Interviewer: Let's put the two sequences down before anything else.

Designer: The target is an archaeal protein with a LAGLIDADG homing endonuclease domain, a family best known for enzymes that cut DNA.

Target, LAGLIDADG domain-containing protein: MLTKLTFQGVLNLRTKKEGNGEAVIYTYKLIHLPKKDKIRFFYALKGRNGKKGILERLKIEQLGRTVLLASANKEKELDEFFAYWRCKPKKTRVKLL

The binder is an antibody Fv, a VH paired with a VL.

Starting Fv: VH: EVQLVESGGGLVQPGGSLRLSCAASGFTFSDYDMSWVRQAPGKGLEWVSLISSSSITNYADSVKGRFIISRDNSKNTLYLQMNSLRAEDTAVYYCARIIYGILLNVWGQGTTVTVSS VL: DIQLTQSPSFLSASVGDRVTITCRASQGSTIHVAWYQQKPGKAPKLLIYGGITLRSGVPSRFSGSGSGTEFKLTISSLQPEDFATYYCQQDEDDYSFTFGQGTRLEIK

Predicted starting complex, target first:
Amino acid sequence: MLTKLTFQGVLNLRTKKEGNGEAVIYTYKLIHLPKKDKIRFFYALKGRNGKKGILERLKIEQLGRTVLLASANKEKELDEFFAYWRCKPKKTRVKLL
Amino acid sequence: EVQLVESGGGLVQPGGSLRLSCAASGFTFSDYDMSWVRQAPGKGLEWVSLISSSSITNYADSVKGRFIISRDNSKNTLYLQMNSLRAEDTAVYYCARIIYGILLNVWGQGTTVTVSS
Amino acid sequence: DIQLTQSPSFLSASVGDRVTITCRASQGSTIHVAWYQQKPGKAPKLLIYGGITLRSGVPSRFSGSGSGTEFKLTISSLQPEDFATYYCQQDEDDYSFTFGQGTRLEIK
Repeated sequence: MLTKLTFQGVLNLRTKKEGNGEAVIYTYKLIHLPKKDKIRFFYALKGRNGKKGILERLKIEQLGRTVLLASANKEKELDEFFAYWRCKPKKTRVKLL
Repeated sequence: EVQLVESGGGLVQPGGSLRLSCAASGFTFSDYDMSWVRQAPGKGLEWVSLISSSSITNYADSVKGRFIISRDNSKNTLYLQMNSLRAEDTAVYYCARIIYGILLNVWGQGTTVTVSS
Repeated sequence: DIQLTQSPSFLSASVGDRVTITCRASQGSTIHVAWYQQKPGKAPKLLIYGGITLRSGVPSRFSGSGSGTEFKLTISSLQPEDFATYYCQQDEDDYSFTFGQGTRLEIK
């Protein structure tokens, strides 16, 4: 049973026709962050009391604990988000068929 | 193009009131937290207030109880109701869009409030 | 509340000089330092965020560094258009923030 969330994430992007079928997979680490900043990062990612997180705002699919799937037209803003947190994610470019 | 345009500034006597508006365009206004920042003549930047995308608010101590931030997402407009104005409230008031928690990545050009007899 | 102190408050330098502006927080520690440039009569513009990252379109002569309670903005080769006042910004939570008092940079 491979990645039920991954399949649904791909379907969501294809159904919405975002990014002309081009997408980027982001894999990241948080080991460089102090504990309080890891917590603030998770809230910035997923949202917190009265504030939208970036996953909801940009409609980014989470494929795993530290793995995101974003359509290519969201890449610039997601790159800025990771830079804000001093993350250097691994980016894998894909085309959704 | 992302834009913020402030209005509603002017001359007002001490104890008076003004309402500032900030018209937003070029982005989904309801997704973003917003802030007011002011700058007295010849002085530095001072945070005034913020409002989250879900209308949670906070204020600098210098304005608590006198200023009310609000937003109307259907009109893409941010407001600042300023009551019981004092001479020290004289400033240019900037509207700014917040991203990632505290970054003010878009600013309006400001509107001037002068509180004087 | 956190107080941010910038040094120097005023700086006069020549075109081509390397200049450094320091921002110190009174307490706390975070990576959420930002730097803004404000030219006379204009709104501030975001230059650097996360303490070290240039906003797109900012010249590479600008750089940010630091950690803990001390952060620096450096201009490696000062240009005439860099005449401005520079502000640092920080918060300890996501519902309030503060600015440093500013550093006015004058070009000789």

Residues are numbered straight along each chain, so these are not standard antibody numbers. No binding has been measured here: every structure and every outcome we discuss is a computed prediction.

Interviewer: What does the binding site look like?

Designer: It joins helices to a loop, and much of it is positively charged. On the target, R40 sits on a helix, while R48, N49, G50, K51 and K52 form the loop. Nearby are the acidic E77 and E80 and the aromatic F81, Y84 and W85, with R86 at the edge. In the starting model, VH D31 and D33 form salt bridges with the target's K52 and K51. VH S52, S53 and S54 hydrogen-bond to the loop's backbone, and VH Y100 lies among E80, F81 and Y84. From the VL, H32 reaches R40 and Y84, while D91, E92 and D94 face basic residues.

Interviewer: Take VL D94, in CDR-L3. What happens with D94→S?

Designer: It brings a large predicted loss, so the starting design stays the current lead. D94 makes salt bridges with the target's R40 and R48, packs against R48, and hydrogen-bonds to K51 through its own backbone. The model can't place S94 reliably, so its new contacts are unknown. A likely reason for the loss is that serine has no negative charge to offer two arginines.

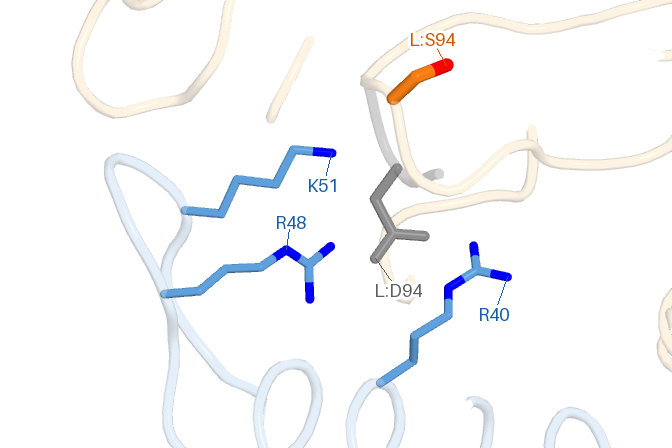
VL D94→S laid onto the earlier design's pose, with the old side chain in gray, the new one in orange, and the target's R40, R48 and K51 in blue. Only one of the repeated predictions is pictured each time, with dashes for its possible hydrogen bonds; the text follows the consensus of the predictions, so the two can differ.

Interviewer: And a large aromatic at the same place, VL D94→Y?

Designer: Predicted affinity is again far lower, and the lead is unchanged. The same salt bridges are at stake, and the placement of Y94 is just as uncertain. Tyrosine brings size and a ring but no charge, which probably leaves the target's R40 and R48 without their partner.

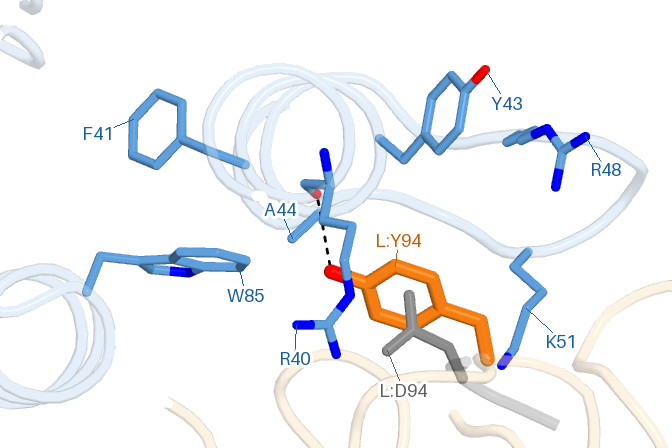
VL D94→Y near the target's R40, R48 and K51, with Y43 and W85 also drawn.

Interviewer: Next is a four-part mutant: VH I56→Q + VH Y100→I + VL Y49→L + VL D94→Y.

Designer: It is inferior by the score, and the current lead stands. Q56 hardly contacts the target's N49, where I56 packed. I100 still packs on F81 and Y84 but gives up Y100's contact with E80 and its hydrogen bonds to E77 and Y84. L49 keeps Y84 but loses A83, and Y94 packs on R40 without a salt bridge. Hydrogen bonds from VH S52 and VL Y95 to the loop backbone disappear too. Several polar contacts go at once, which may explain the drop, but the mutant can't say which mutation matters most.

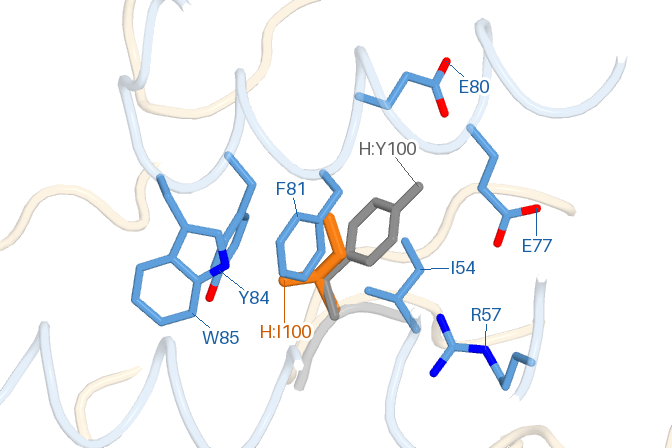
VH Y100→I, from the four-part mutant, beside the target's E77, E80, F81 and Y84.

Interviewer: VL G51 is in CDR-L2, close to the edge of the site. What does G51→W do?

Designer: It gives a predicted loss, so G51 stays. The glycine has only marginal contact with the target's R86, whereas W51 packs against it. In exchange, VL I31 loses its packing on both W85 and R86. Perhaps the bulky ring crowds its neighbor, making one contact at the cost of others.

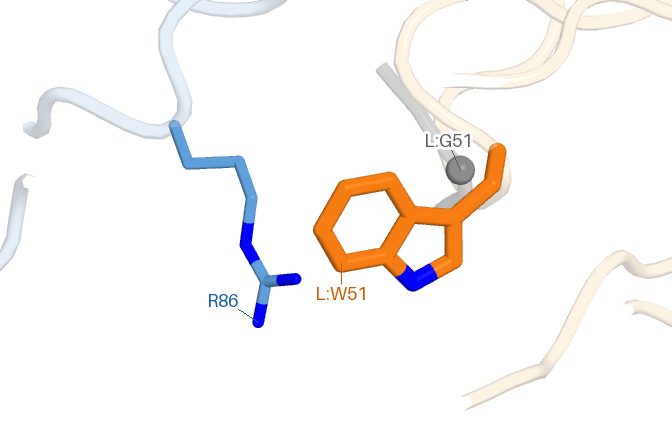
VL G51→W beside the target's R86.

Interviewer: Also in CDR-L2, what about VL R55→K?

Designer: The score is essentially unchanged, and the lead keeps R55. Neither side chain has a lasting contact with the target, and both are positively charged. A swap this conservative, away from the interface, would be expected to matter little.

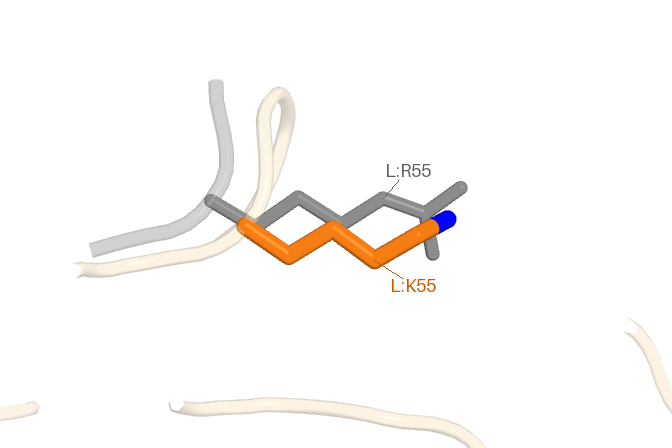
VL R55→K, with no target residue close enough to be drawn.

Interviewer: Another group: VH S52→P + VH L103→Q + VL I52→V + VL D93→K.

Designer: This mutant is far inferior by the score, and none of it is kept. In the lead, S52 hydrogen-bonds to the backbone of the target's G50, L103 packs on Y84, I52 packs on R86, and D93 has only slight contact with R40. None of the four replacements is placed with confidence, so there are no new contacts to compare. Blame can't be divided among them.

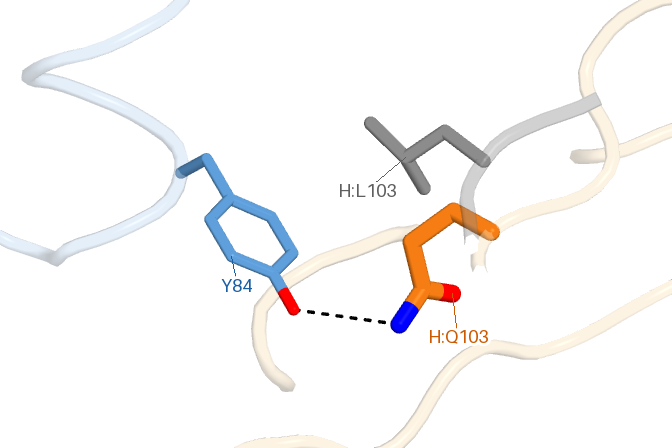
VH L103→Q, from the four-part mutant, beside the target's Y84.

Interviewer: And VH Y100→L + VL H32→F + VL D93→N + VL Y95→W?

Designer: Predicted affinity is about level with the lead, which therefore stays as it is. L100 packs only on the target's F81, losing Y100's hydrogen bonds and its packing on E80 and Y84. F32 shifts to R86, away from R40, Y84 and W85. N93 makes no steady contact, and W95 still packs on K51 without Y95's hydrogen bond to N49. Elsewhere, VH I102 now packs on Y84, and VH D31 trades its salt bridge with K52 for one with K59. Gains and losses may cancel, but the group hides what each mutation does.

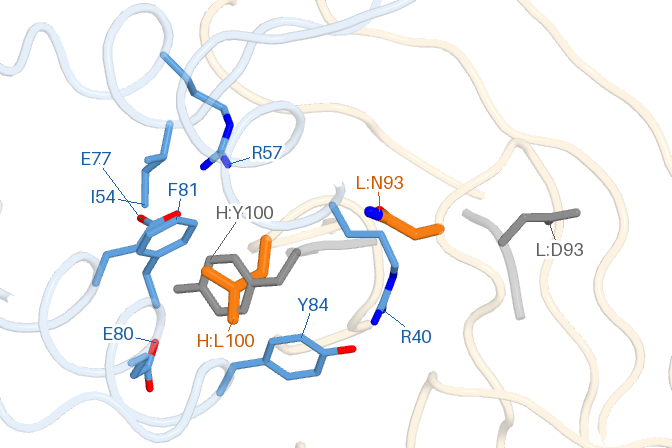
VH Y100→L and VL D93→N, from the four-part mutant, near the target's R40, E77, E80, F81 and Y84.

Interviewer: Then try one of those alone, VL Y95→W in CDR-L3.

Designer: That is a predicted gain, and W95 enters the current lead. Y95 packs on the target's K51 and hydrogen-bonds to the backbone of N49. W95 gives up the hydrogen bond and keeps the packing. The larger aromatic surface may suit the lysine's long side chain well enough to outweigh the lost bond.

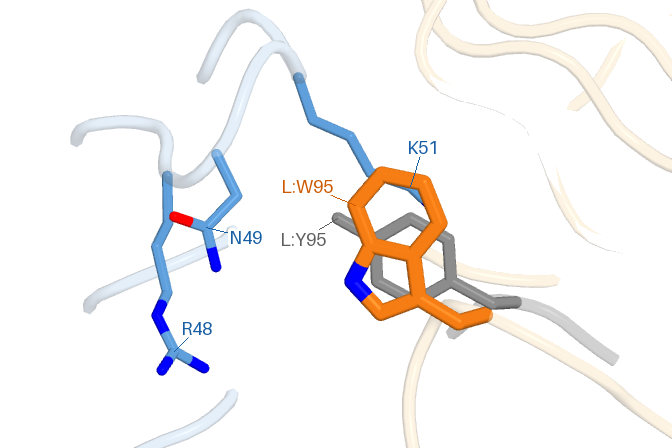
VL Y95→W beside the target's R48, N49 and K51.

Interviewer: With W95 in place, what does VH I102→M do in CDR-H3?

Designer: The mutant is superior by the score and becomes the current lead. I102 has no steady contact with the target, and M102 only grazes R40, K51 and Y84. VH Y100 also gains packing on E77. Methionine is longer and more flexible than isoleucine, which may help it reach, but contacts this light don't really account for the gain.

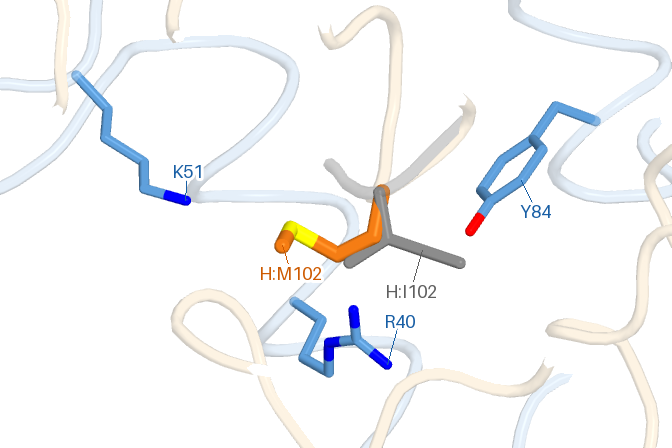
VH I102→M near the target's R40, K51 and Y84.

Interviewer: Back to VL D94, this time with D94→N, which is nearly the same size.

Designer: Predicted affinity is lower, so D94 remains. In this lead, D94 has a salt bridge with the target's R40 and a backbone hydrogen bond to K51. N94 keeps the backbone bond and packs on R40, but the salt bridge is gone. VL H32 also loses its packing on R40 and its hydrogen bond to D37. Because asparagine matches the shape so closely, the missing charge is the likeliest cause.

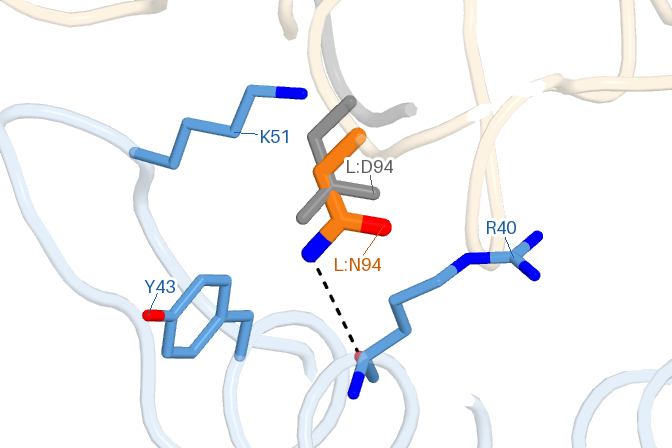
VL D94→N beside the target's R40, Y43 and K51.

Interviewer: What about VH L103→P, near the end of CDR-H3?

Designer: It causes a large predicted loss, and L103 is retained. Oddly, P103 still packs on the target's Y84, just as L103 does. The change shows up at VH Y100, which loses its hydrogen bonds to E77 and E80 and packs on Y43, A44 and K51 instead. Proline stiffens the backbone, so it may be disturbing the loop that positions Y100.

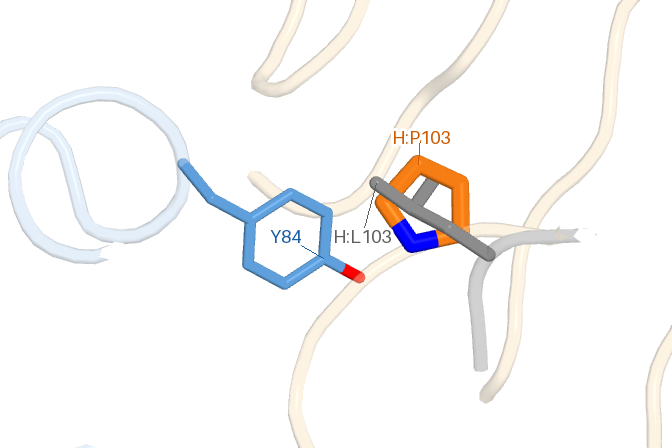
VH L103→P beside the target's Y84.

Interviewer: VL D91 is another acid in CDR-L3. How does D91→E compare?

Designer: The two are nearly tied, so the lead keeps D91. E91 preserves the salt bridge with the target's R40, packs on it, and adds a hydrogen bond to Y84. Against that, VL H32 loses its contacts with R40 and D37, and VL T30 loses a backbone hydrogen bond to R86. Both acids carry the same charge, which fits the small difference.

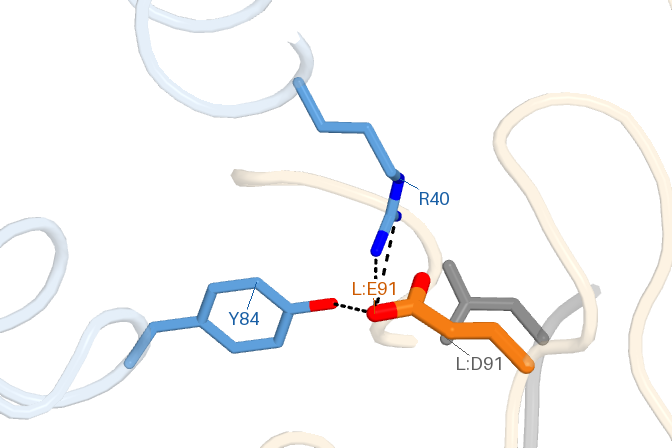
VL D91→E beside the target's R40 and Y84.

Interviewer: Now VH L103→I + VL T30→S + VL G50→D + VL D93→N.

Designer: Predicted affinity falls a long way, and the lead is unchanged. I103 still packs on the target's Y84. D50 keeps the backbone hydrogen bond to R86 and adds packing on Y84. S30 loses its own backbone bond to R86, N93 loses one to R40, and VH Y100 no longer hydrogen-bonds to E80. Those losses look modest for so large a drop, so the contacts explain it only in part, and no single mutation can be blamed.

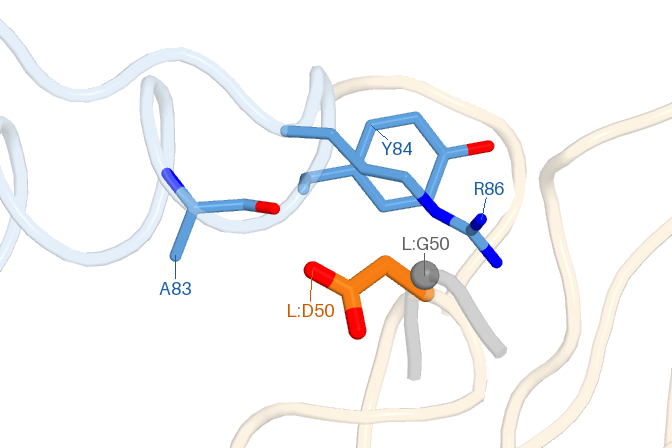
VL G50→D, from the four-part mutant, beside the target's A83, Y84 and R86.

Interviewer: And VH S53→T + VH S54→G + VL I31→Q + VL T53→S?

Designer: This one is a predicted gain, and all four mutations join the current lead. T53 in the VH packs on the target's K52 and hydrogen-bonds to its backbone. G54 loses the serine side chain's contacts but keeps the backbone-to-backbone bond with G50. Q31 gives up packing on D37 and W85, yet hydrogen-bonds to R86 through both side chain and backbone. S53 in the VL barely reaches A83. VL D94 also regains its salt bridge with R48. Glutamine's polarity may suit R86 better than isoleucine did, though the gain belongs to the group.

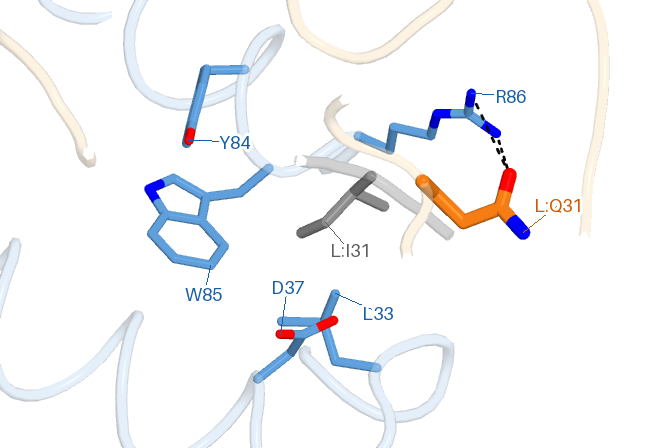
VL I31→Q, from the four-part mutant, near the target's D37, Y84, W85 and R86.

Interviewer: Can one of those be tested by reversing it, with VH T53→S?

Designer: Yes, and the score hardly moves, so T53 stays in the lead. S53 still hydrogen-bonds to the backbone of the target's K52 but loses the packing on K52, and VH I56 loses its packing on G50. Both side chains are small and carry a hydroxyl, which may be what counts. The group's gain doesn't seem to depend on threonine here.

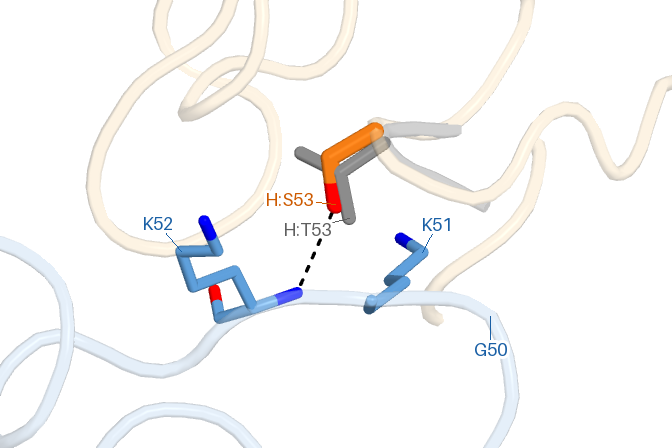
VH T53→S beside the target's G50, K51 and K52.

Interviewer: Its neighbor in CDR-H2 is VH S52. What does S52→L do?

Designer: It is inferior by the score, and S52 stays. The serine hydrogen-bonds to the backbone of the target's G50, while L52 has only a faint contact with K51. VH D33 and VL W95 also lose their packing on K51, and VL D94 loses its backbone bond there. Leucine is bulkier and can't hydrogen-bond through its side chain, a poor match for this polar loop.

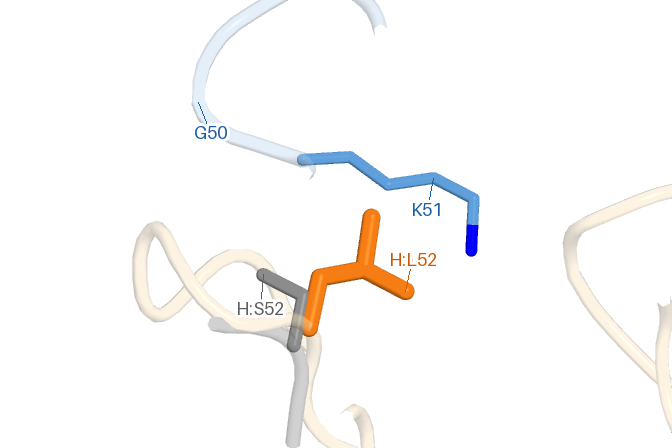
VH S52→L beside the target's G50 and K51.

Interviewer: Where does that leave the design?

Designer: The current lead is now the overall best, with a predicted affinity far higher than the starting design's. It carries VH S53→T, S54→G and I102→M, and VL I31→Q, T53→S and Y95→W.

Final Fv: VH: EVQLVESGGGLVQPGGSLRLSCAASGFTFSDYDMSWVRQAPGKGLEWVSLISTGSITNYADSVKGRFIISRDNSKNTLYLQMNSLRAEDTAVYYCARIIYGMLLNVWGQGTTVTVSS VL: DIQLTQSPSFLSASVGDRVTITCRASQGSTQHVAWYQQKPGKAPKLLIYGGISLRSGVPSRFSGSGSGTEFKLTISSLQPEDFATYYCQQDEDDWSFTFGQGTRLEIK

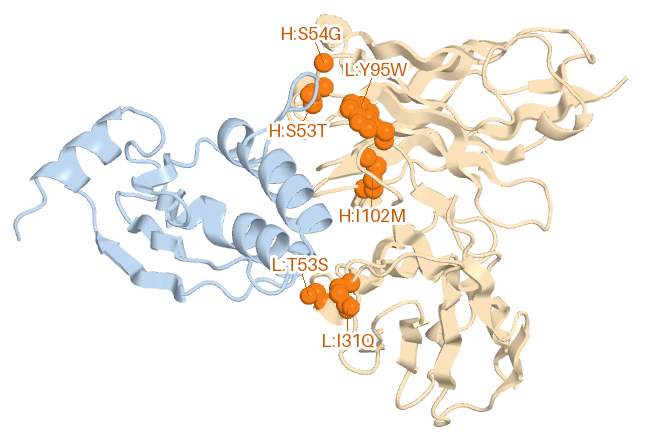
The whole final complex, with the target in pale blue, the binder in pale orange, and the side chains that differ from the start as orange spheres.

Interviewer: So what does this target want from a binder?

Designer: Above all, the predictions favor negative charge facing the basic patch. VL D94 is the clearest case: serine, tyrosine and asparagine each lower the score when tried alone. At VL 91, aspartate and glutamate do about equally well, so the acid seems to matter more than its length. VH D31 and D33 face K52 and K51 in the same way, but they were never varied.

Interviewer: And the loop around G50?

Designer: It favors small, polar side chains from CDR-H2. VH S52 should keep its hydrogen bond, since leucine costs affinity in the model. Serine and threonine are interchangeable at VH 53. Over K51, a broad aromatic at VL 95 is favored, with tryptophan ahead of tyrosine when tested alone.

Interviewer: What about the helix side, and what should be avoided?

Designer: VH Y100 makes the most of E77, E80, F81 and Y84, using both its ring and its hydrogen bonds. Replacing it was tried only within groups, with one loss and one near tie, so its importance is likely but unproven. Leucine at VH 103 packs on Y84, and proline there is strongly disfavored. Methionine at VH 102 helps for reasons the contacts leave unclear. Near R86, glutamine at VL 31 looks promising, though it was tested only in company. The things to avoid are uncharged residues at VL 94, a bulky tryptophan at VL 51, a greasy side chain at VH 52 and proline at VH 103.